Q: The target is a bacterial cupin, with this sequence: MDTTTLLAPMKGAVRREVGGVQVDVVKTGNARVKRIVYPKGFRWSSNLKDIVGTPLCMHAHVGFLASGEIDIQYADGTIERFVAPQAVAIAPGHDGWVVGTEPAILIEFDFEGETVERMGVRRD

The starting design is a 92-residue minibinder: MKVYELSSDDRYYIWILYPDDDEPTLMGAAARNDDGSWTAVALLAVNGRPVAVISFTVPAEDLSDDLEEQLDRVREEAVRLAEEELEEYRRR

Computed backbone of the complex, before any changes:
Amino acid sequence: MDTTTLLAPMKGAVRREVGGVQVDVVKTGNARVKRIVYPKGFRWSSNLKDIVGTPLCMHAHVGFLASGEIDIQYADGTIERFVAPQAVAIAPGHDGWVVGTEPAILIEFDFEGETVERMGVRRD
Amino acid sequence: MKVYELSSDDRYYIWILYPDDDEPTLMGAAARNDDGSWTAVALLAVNGRPVAVISFTVPAEDLSDDLEEQLDRVREEAVRLAEEELEEYRRR
């Protein structure tokens, strides 16, 4: 593991490491903020698929790519590339991987008991 | 009103805003660009339900040299934009 990808926990976070991925979660009320650090060379289907047990990631993600670059590929073969810094909205049913040699840092927002659907992002 | 700073330094800023246990809730994250600007996203929720996702950049020329003031400015811009979204939401 590249030690530069190990960040200090967010205040109040519960930290996990799964499939080489650092995940910090803050929960307050029903609000949740996640900081996820994907190492270089990460691919969901290689690193997490067998742990999670589904053919594709079935979670929606709404948040912010703070660092790095990722590709998201859907079942129909469509690929979206995200380049930090930018808002992200990712629908269920995808594979994804880190592009290039830098780790990716993704900040996700959600609410317990409420699915944050892929929403239109307001642009200035 | 409470601001929980979850992470704050010269590269990344992550916060949650709670206005005294009342609605709404605003969660935000920002990253500093090489040119000194900050790009950010915020999620606005009302009664625990997502209402809007807001994305913006504060250009470097609008920022002081003081990091704490830069972070305050980023959060304040998110609040300003969120207030516009709230006004629109409440007119529905």
């Amino acid at each position: 593991m590249d030690t530069t990808t190990l960040l200090a926990p967010m205040k109040g976070a519960v930290r996990r490491e799964v499939g080489g991925v650092q995940v910090d979660v803050v929960k307050t009320g029903n609000a949740r903020v996640k900081r996820i650090v994907y190492p270089k060379g990460f691919r969901w289907s290689s690193n997490l698929k067998d742990i999670v047990g589904t053919p594709l990631c079935m979670h929606a993600h709404v948040g912010f790519l703070a660092s790095g670059e990722i590709d998201i590929q859907y079942a129909d073969g469509t690929i979206e590339r995200f380049v930090a810094p930018q808002a992200v909205a990712i629908a269920p049913g995808h594979d994804g991987w880190v592009v290039g040699t830098e780790p990716a840092i993704l900040i996700e927002f959600d609410f317990e008991g409420e699915t944050v659907e892929r929403m239109g992002v307001r642009r200035d | 009103m409470k601001v929980y700073e979850l992470s704050s330094d010269d590269r990344y800023y992550i916060w949650i805003l709670y206005p005294d246990d009342d609605e709404p809730t605003l969660m935000g994250a920002a990253a500093r660009n090489d040119d000194g600007s900050w790009t950010a996203v915020a999620l606005l929720a009302v009664n625990g339900r997502p209402v809007a996702v807001i994305s913006f950049t504060v250009p470097a020329e609008d920022l002081s040299d003081d990091l704490e003031e830069q972070l305050d400015r980023v959060r304040e811009e998110a609040v300003r934009l969120a207030e516009e979204e709230l006004e629109e939401y409440r007119r529905r």

A: All structures and outcomes here are model predictions, untested by experiment.

Q: What does the first step, p.Ala29Gly in the binder's third strand, do?

A: Predicted affinity falls sharply. Binder Ala29 rests against target Phe64 and Ile107, whereas the glycine variant has no reliable docking position. Glycine removes a methyl group from that hydrophobic contact and is a poor strand former, either of which could explain the loss.

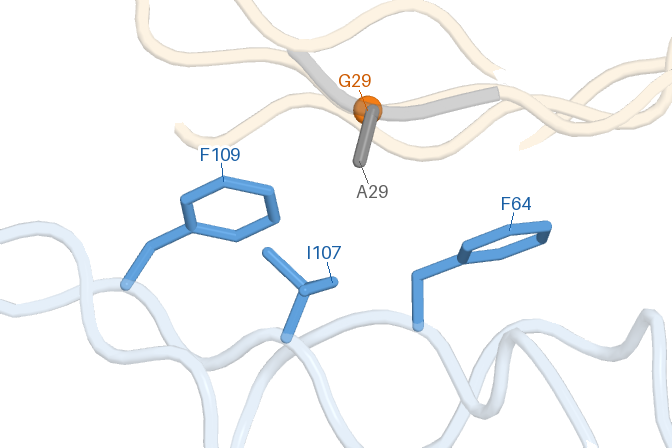
The p.Ala29Gly site, with the old side chain in gray, the new residue in orange and target Phe64, Ile107 and Phe109 in blue. Throughout, dashed lines are the polar contacts of just the one model drawn; a bond that most other predictions lack is treated as absent in the text.

Q: And p.Glu5Tyr, in the first strand?

A: It scores far below the working design, which is still the starting sequence. Binder Glu5 only grazes target Lys11, yet with tyrosine the model cannot place the binder confidently. Lost charge attraction may contribute, but so faint a contact explains little.

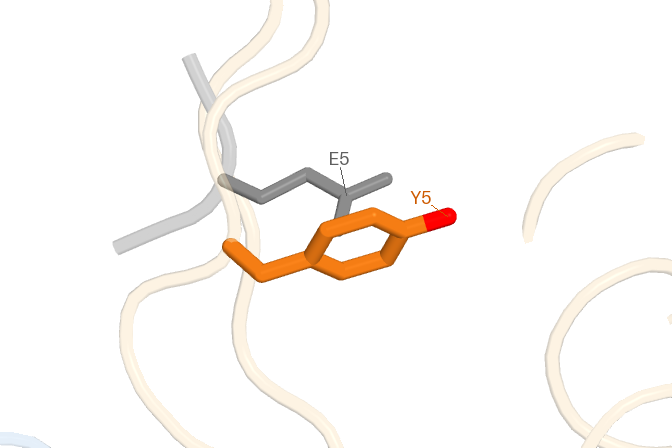
The p.Glu5Tyr site, with no target residue near enough to draw.

Q: How about p.Ile14Met in the second strand, with p.Leu81Arg in the helix?

A: The pair is much less likely to bind, by the model, and its placement is uncertain. Binder Ile14 lies against target Met10 and Ile107, while binder Leu81 has no consistent target contact. Flexible methionine may fit worse than branched isoleucine, or arginine may disturb the binder's own fold.

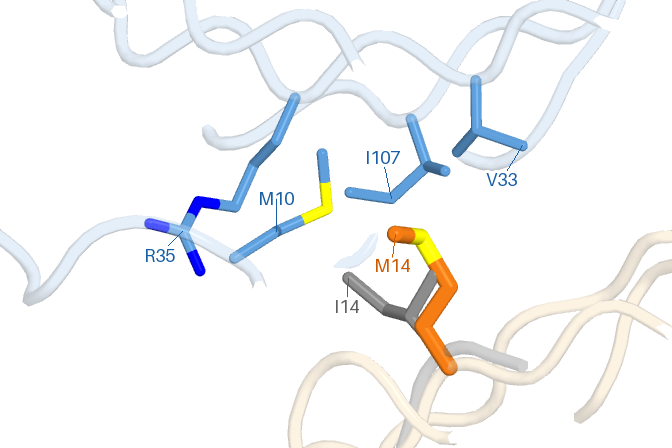
The p.Ile14Met edit overlaid on the earlier pose, with target Met10, Val33, Arg35 and Ile107.

Q: What comes of p.Ala45Tyr in the fourth strand and p.Gly48Arg in the following loop?

A: Predicted affinity drops steeply. Binder Ala45 touches target Phe111, and binder Gly48 brushes target Asn30 and Phe111. With both enlarged, no convincing complex emerges. Tyrosine could crowd the target's ring, or the loop could need glycine's flexibility.

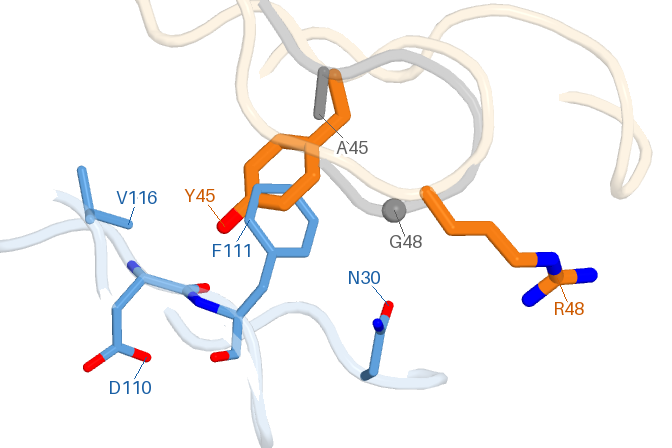
The p.Ala45Tyr and p.Gly48Arg edits on the earlier pose, near target Asn30, Asp110, Phe111 and Val116.

Q: What about p.Ala30Leu with p.Val53Phe, in the third and fifth strands?

A: Together they score far below the working design and leave the docking unresolved. Beforehand, binder Ala30 just reaches target Phe64, and binder Val53 skims target Val62. Added bulk may be hard to accommodate, though these marginal contacts do not identify a cause.

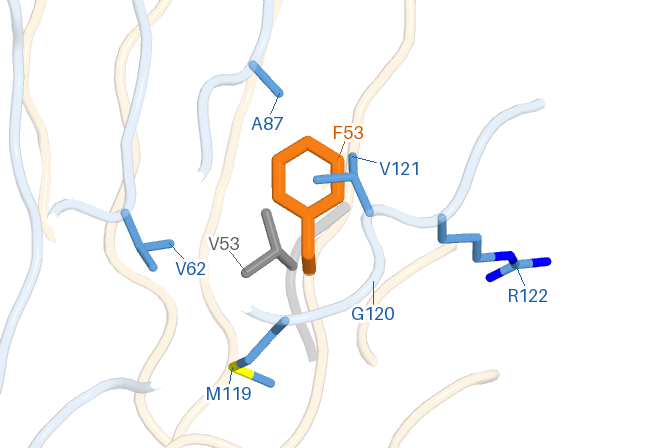
The p.Val53Phe edit on the earlier pose, near target Val62, Ala87, Met119 and Val121.

Q: How does p.Glu5Trp fare?

A: By the model, binding becomes far less likely. The glutamate's glancing contact with target Lys11 gives way to no dependable interface. Both aromatic replacements fare badly, suggesting that glutamate's charge or polarity matters in a way the contacts do not show.

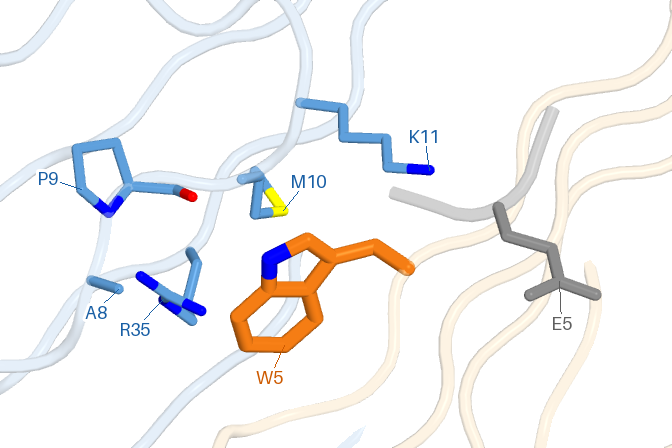
The p.Glu5Trp edit on the earlier pose, near target Pro9, Met10, Lys11 and Arg35.

Q: And p.Ala29Tyr?

A: It scores far below the working design, with no trustworthy pose. Alanine's place against target Phe64 and Ile107 probably has no room for a ring. Alongside the glycine result, this suggests a close fit around a methyl group.

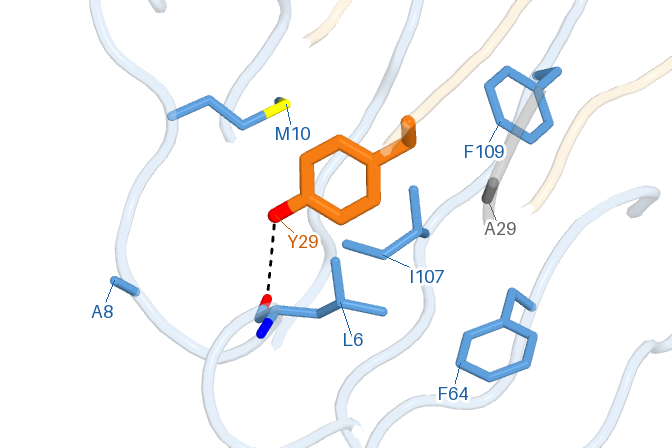
The p.Ala29Tyr site, with target residues including Met10, Phe64, Ile107 and Phe109.

Q: What happens with p.Ala29Ser plus p.Val51Ile, in the fifth strand?

A: Predicted affinity falls a long way, and the binder's position becomes uncertain. Serine would bring a hydroxyl to the nonpolar surface of target Phe64 and Ile107, a plausible penalty. Binder Val51 has no lasting target contact, but its edit may also contribute.

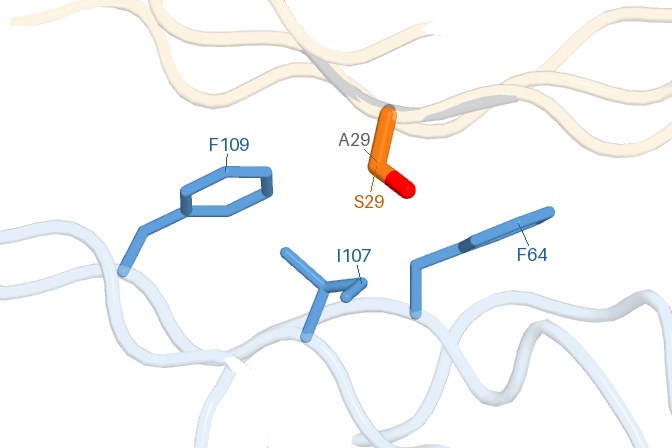
The p.Ala29Ser edit on the earlier pose, with target Phe64, Ile107 and Phe109.

Q: What about p.Met27Leu and p.Val41Ala, in the third and fourth strands?

A: Predicted affinity rises sharply, and this becomes the working design. Binder Leu27 keeps methionine's contacts with target Ala31, Val33, Phe109 and Phe111. Binder Ala41 retains valine's contacts with target Phe64 and Ala87 but gives up Phe109. Elsewhere, binder Tyr12 gains contact with target Leu7. The less flexible leucine and smaller alanine may let the two sheets settle together better, though neither edit can be credited alone.

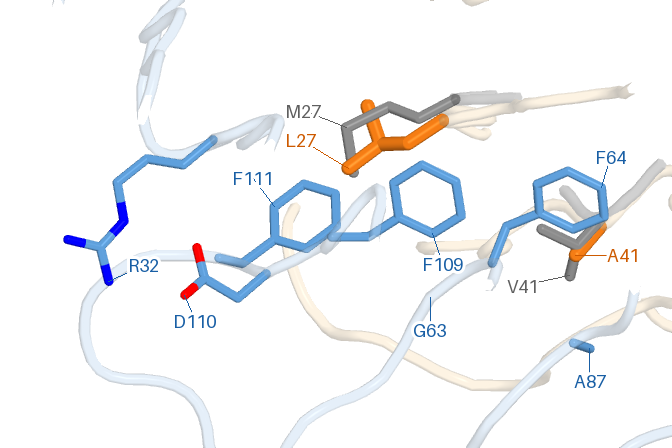
The p.Met27Leu and p.Val41Ala sites, with target residues including Phe64, Ala87, Phe109 and Phe111.

Q: From there, what does p.Ala41Lys do?

A: It scores far below the new working design. The binder docks differently, with the lysine against target Ala87 and Val88 where alanine meets Phe64 and Ala87. A long, charged side chain probably cannot fit the hydrophobic site that accepts valine or alanine.

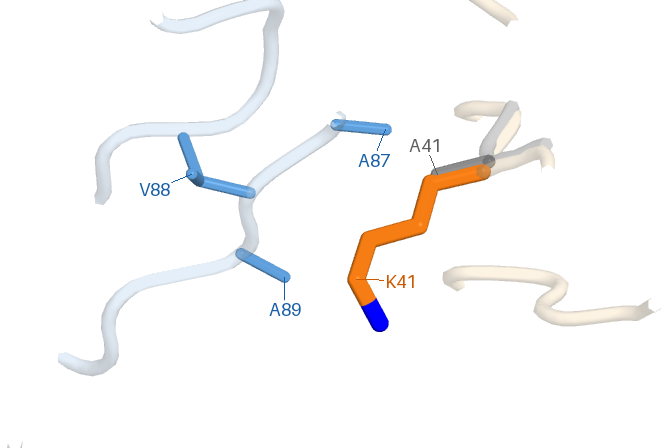
The p.Ala41Lys site, with the old binder overlaid on the new pose beside target Ala87, Val88 and Ala89.

Q: And p.Ala30Tyr with p.Glu84Phe, in the helix?

A: That variant is much less likely to bind, by the model. Binder position 30 loses its light touch on target Phe64, and position 84 has no stable target contact before or after. The binder shifts, separating its Leu6, Tyr12 and Ile14 from target Val26, Leu7 and Met10, respectively. The effect may be indirect, through the binder's own packing.

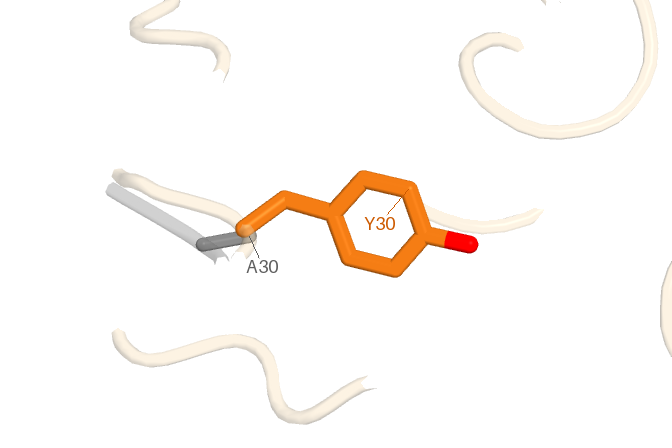
The p.Ala30Tyr site, with the old binder on the new pose and no target residue in drawing range.

Q: What follows from p.Ile14Ser with p.Gly28Phe, in the third strand?

A: A large fall in predicted affinity, with no well-defined complex. Serine is probably too small and polar to replace binder Ile14 against target Met10 and Ile107. Binder Gly28 only grazes target Phe109, and a ring there could disrupt nearby packing. This step cannot separate the two effects.

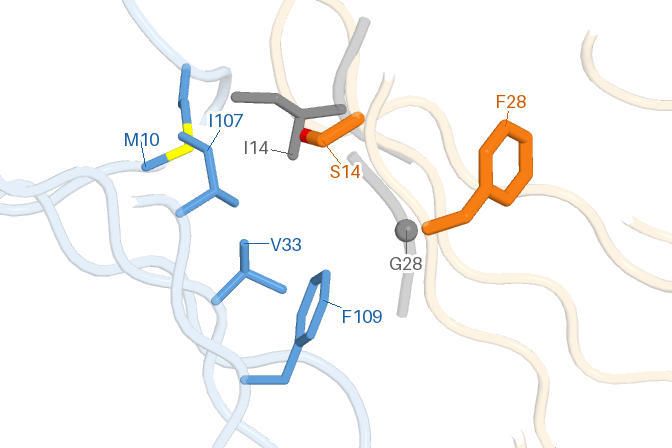
The p.Ile14Ser and p.Gly28Phe sites, with target Met10, Val33, Ile107 and Phe109.

Q: How does p.Ile16Lys, in the second strand, fare?

A: It scores above the working design and is carried forward. Isoleucine contacts target Val33, whereas lysine lies along target Thr28 and hydrogen-bonds to both its side chain and its backbone. Binder Ser7 gains hydrogen bonds to target Arg35 and the Pro9 backbone, and binder Asp9 meets target Ala8. Binder Leu6 and Ile14 lose contact with target Val26 and Met10, respectively. The new polar interactions appear to outweigh the lost packing.

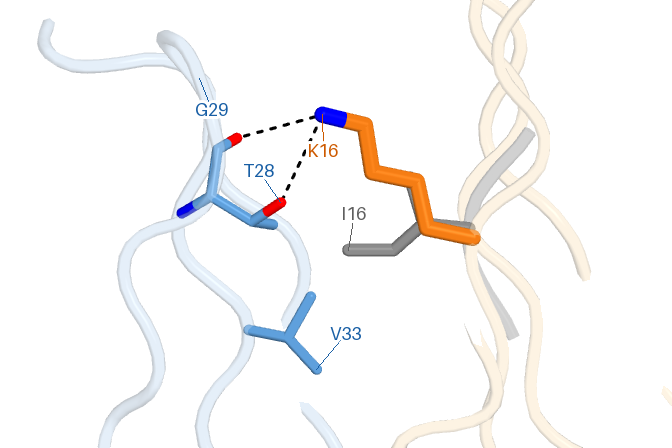
The p.Ile16Lys site, with target Thr28, Gly29 and Val33.

Q: What about p.Ala31Val and p.Arg49Glu, in the third and fifth strands?

A: Predicted affinity falls heavily. Binder Glu49 turns a like-charge encounter with target Arg118 into a salt bridge, and binder Pro50 also reaches that arginine. Binder Val31 keeps alanine's contact with target Phe64 but trades Ala66 for Pro85. Meanwhile, binder Thr25 and Leu27 lose target Phe111, and binder Arg11 loses its hydrogen bond to the target's Leu6 backbone. Valine may wedge the sheets apart, although the edits are not isolated. A new salt bridge does not guarantee a better design.

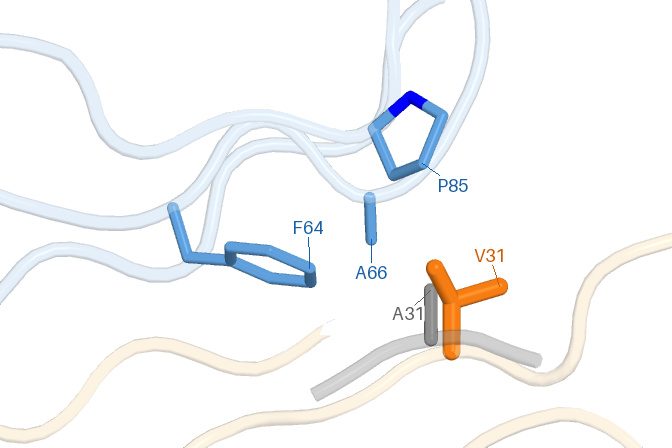
The p.Ala31Val site, with target Phe64, Ala66 and Pro85.

Q: And p.Asp9Pro, in a loop, with p.Leu27Tyr?

A: The model makes binding far less likely and finds no reliable arrangement. Binder Asp9 touches target Ala8, while binder Leu27 nestles among target Ala31, Val33, Phe109 and Phe111. Tyrosine may overfill a pocket that takes leucine or methionine, or proline may distort the loop.

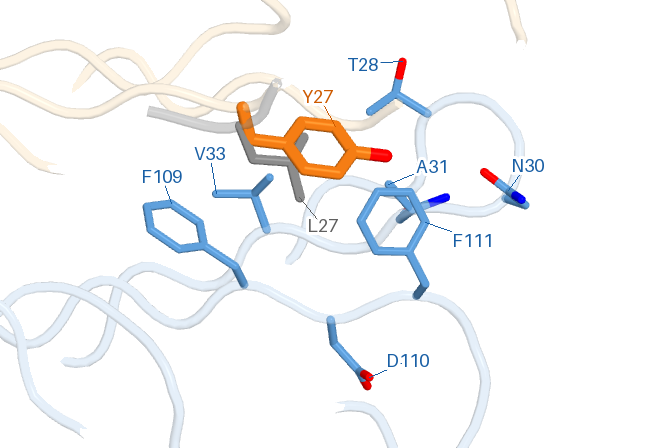
The p.Leu27Tyr edit on the earlier pose, near target Ala31, Val33, Phe109 and Phe111.

Q: What does p.Gly28Phe do alone?

A: It scores far below the working design. Like glycine, the phenylalanine hardly reaches target Phe109, but the binder shifts. Its Leu6 loses contact with target Met10 and the backbone hydrogen bond to Lys11, and its Ser7 loses a bond to the target's Ala8 backbone. The ring apparently unsettles the first strand without adding useful contact.

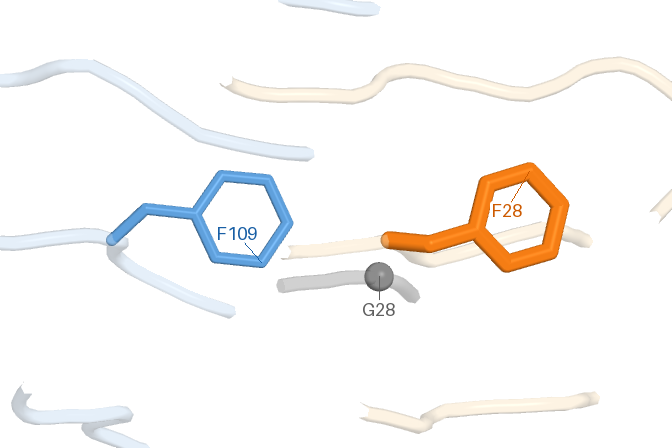
The p.Gly28Phe site, with target Phe109.

Q: How about p.Leu6Phe and p.Thr39Asp, in the first and fourth strands?

A: Predicted affinity falls greatly. In the working design, binder Leu6 contacts target Met10 and Val33 and pairs backbones with Lys11, while binder Thr39 rests on target Pro85. The variant docks another way: its Phe6 meets target Ala87 and Ala89, and its Asp39 touches target Phe111 and forms a salt bridge with Arg118. Either the bulk or the charge may disfavor the original fit.

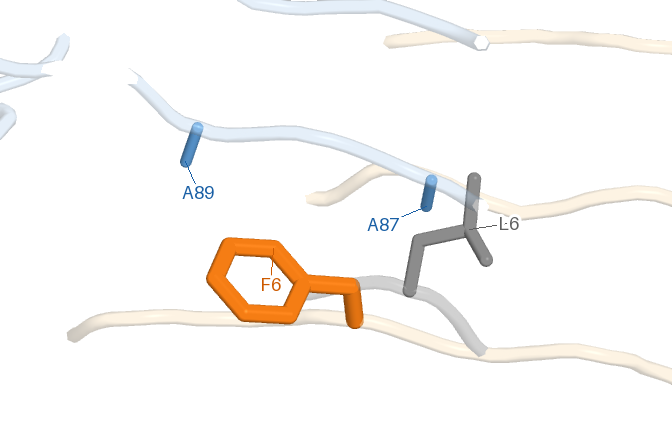
The p.Leu6Phe site, with the old binder on the new pose beside target Ala87 and Ala89.

Q: Which design is best overall?

A: The one carrying p.Ile16Lys, p.Met27Leu and p.Val41Ala, which scores far above the start and has a confidently predicted interface: MKVYELSSDDRYYIWKLYPDDDEPTLLGAAARNDDGSWTAAALLAVNGRPVAVISFTVPAEDLSDDLEEQLDRVREEAVRLAEEELEEYRRR

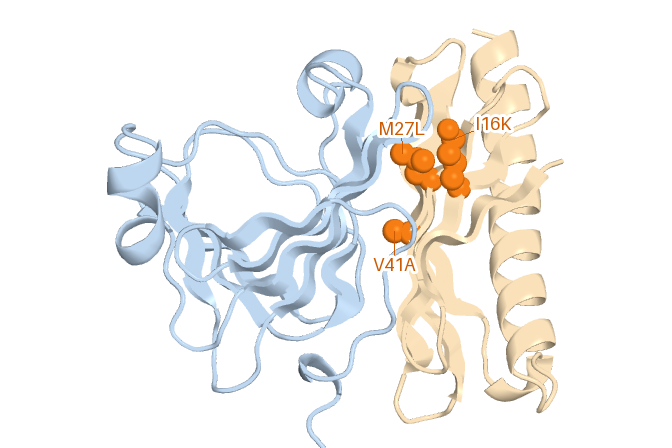
The whole final complex, with the target pale blue, the binder pale orange and the changed side chains as orange spheres.

Q: So what does this target want from a binder?

A: The predictions favor a sheet of compact, nonpolar side chains against target Phe64, Ile107, Phe109 and Phe111. On the binder, that means alanine at 29, 31 and 41, flanked by the larger aliphatic Ile14, Leu27 and Leu43. The evidence is most direct at 29 and 41, where single edits probe the fit.

Around that patch, they favor hydrogen bonds: binder Lys16 to target Thr28, binder Ser7 to target Arg35, binder Tyr12 to target Ser67, and the binder's Leu6 backbone to target Lys11. They disfavor glycine or tyrosine at binder position 29, lysine at 41, and aromatic rings at 5 and 28. Paired edits also caution, less conclusively, against extra bulk at 30, 31 and 45, and against gaining a peripheral salt bridge at the cost of central packing.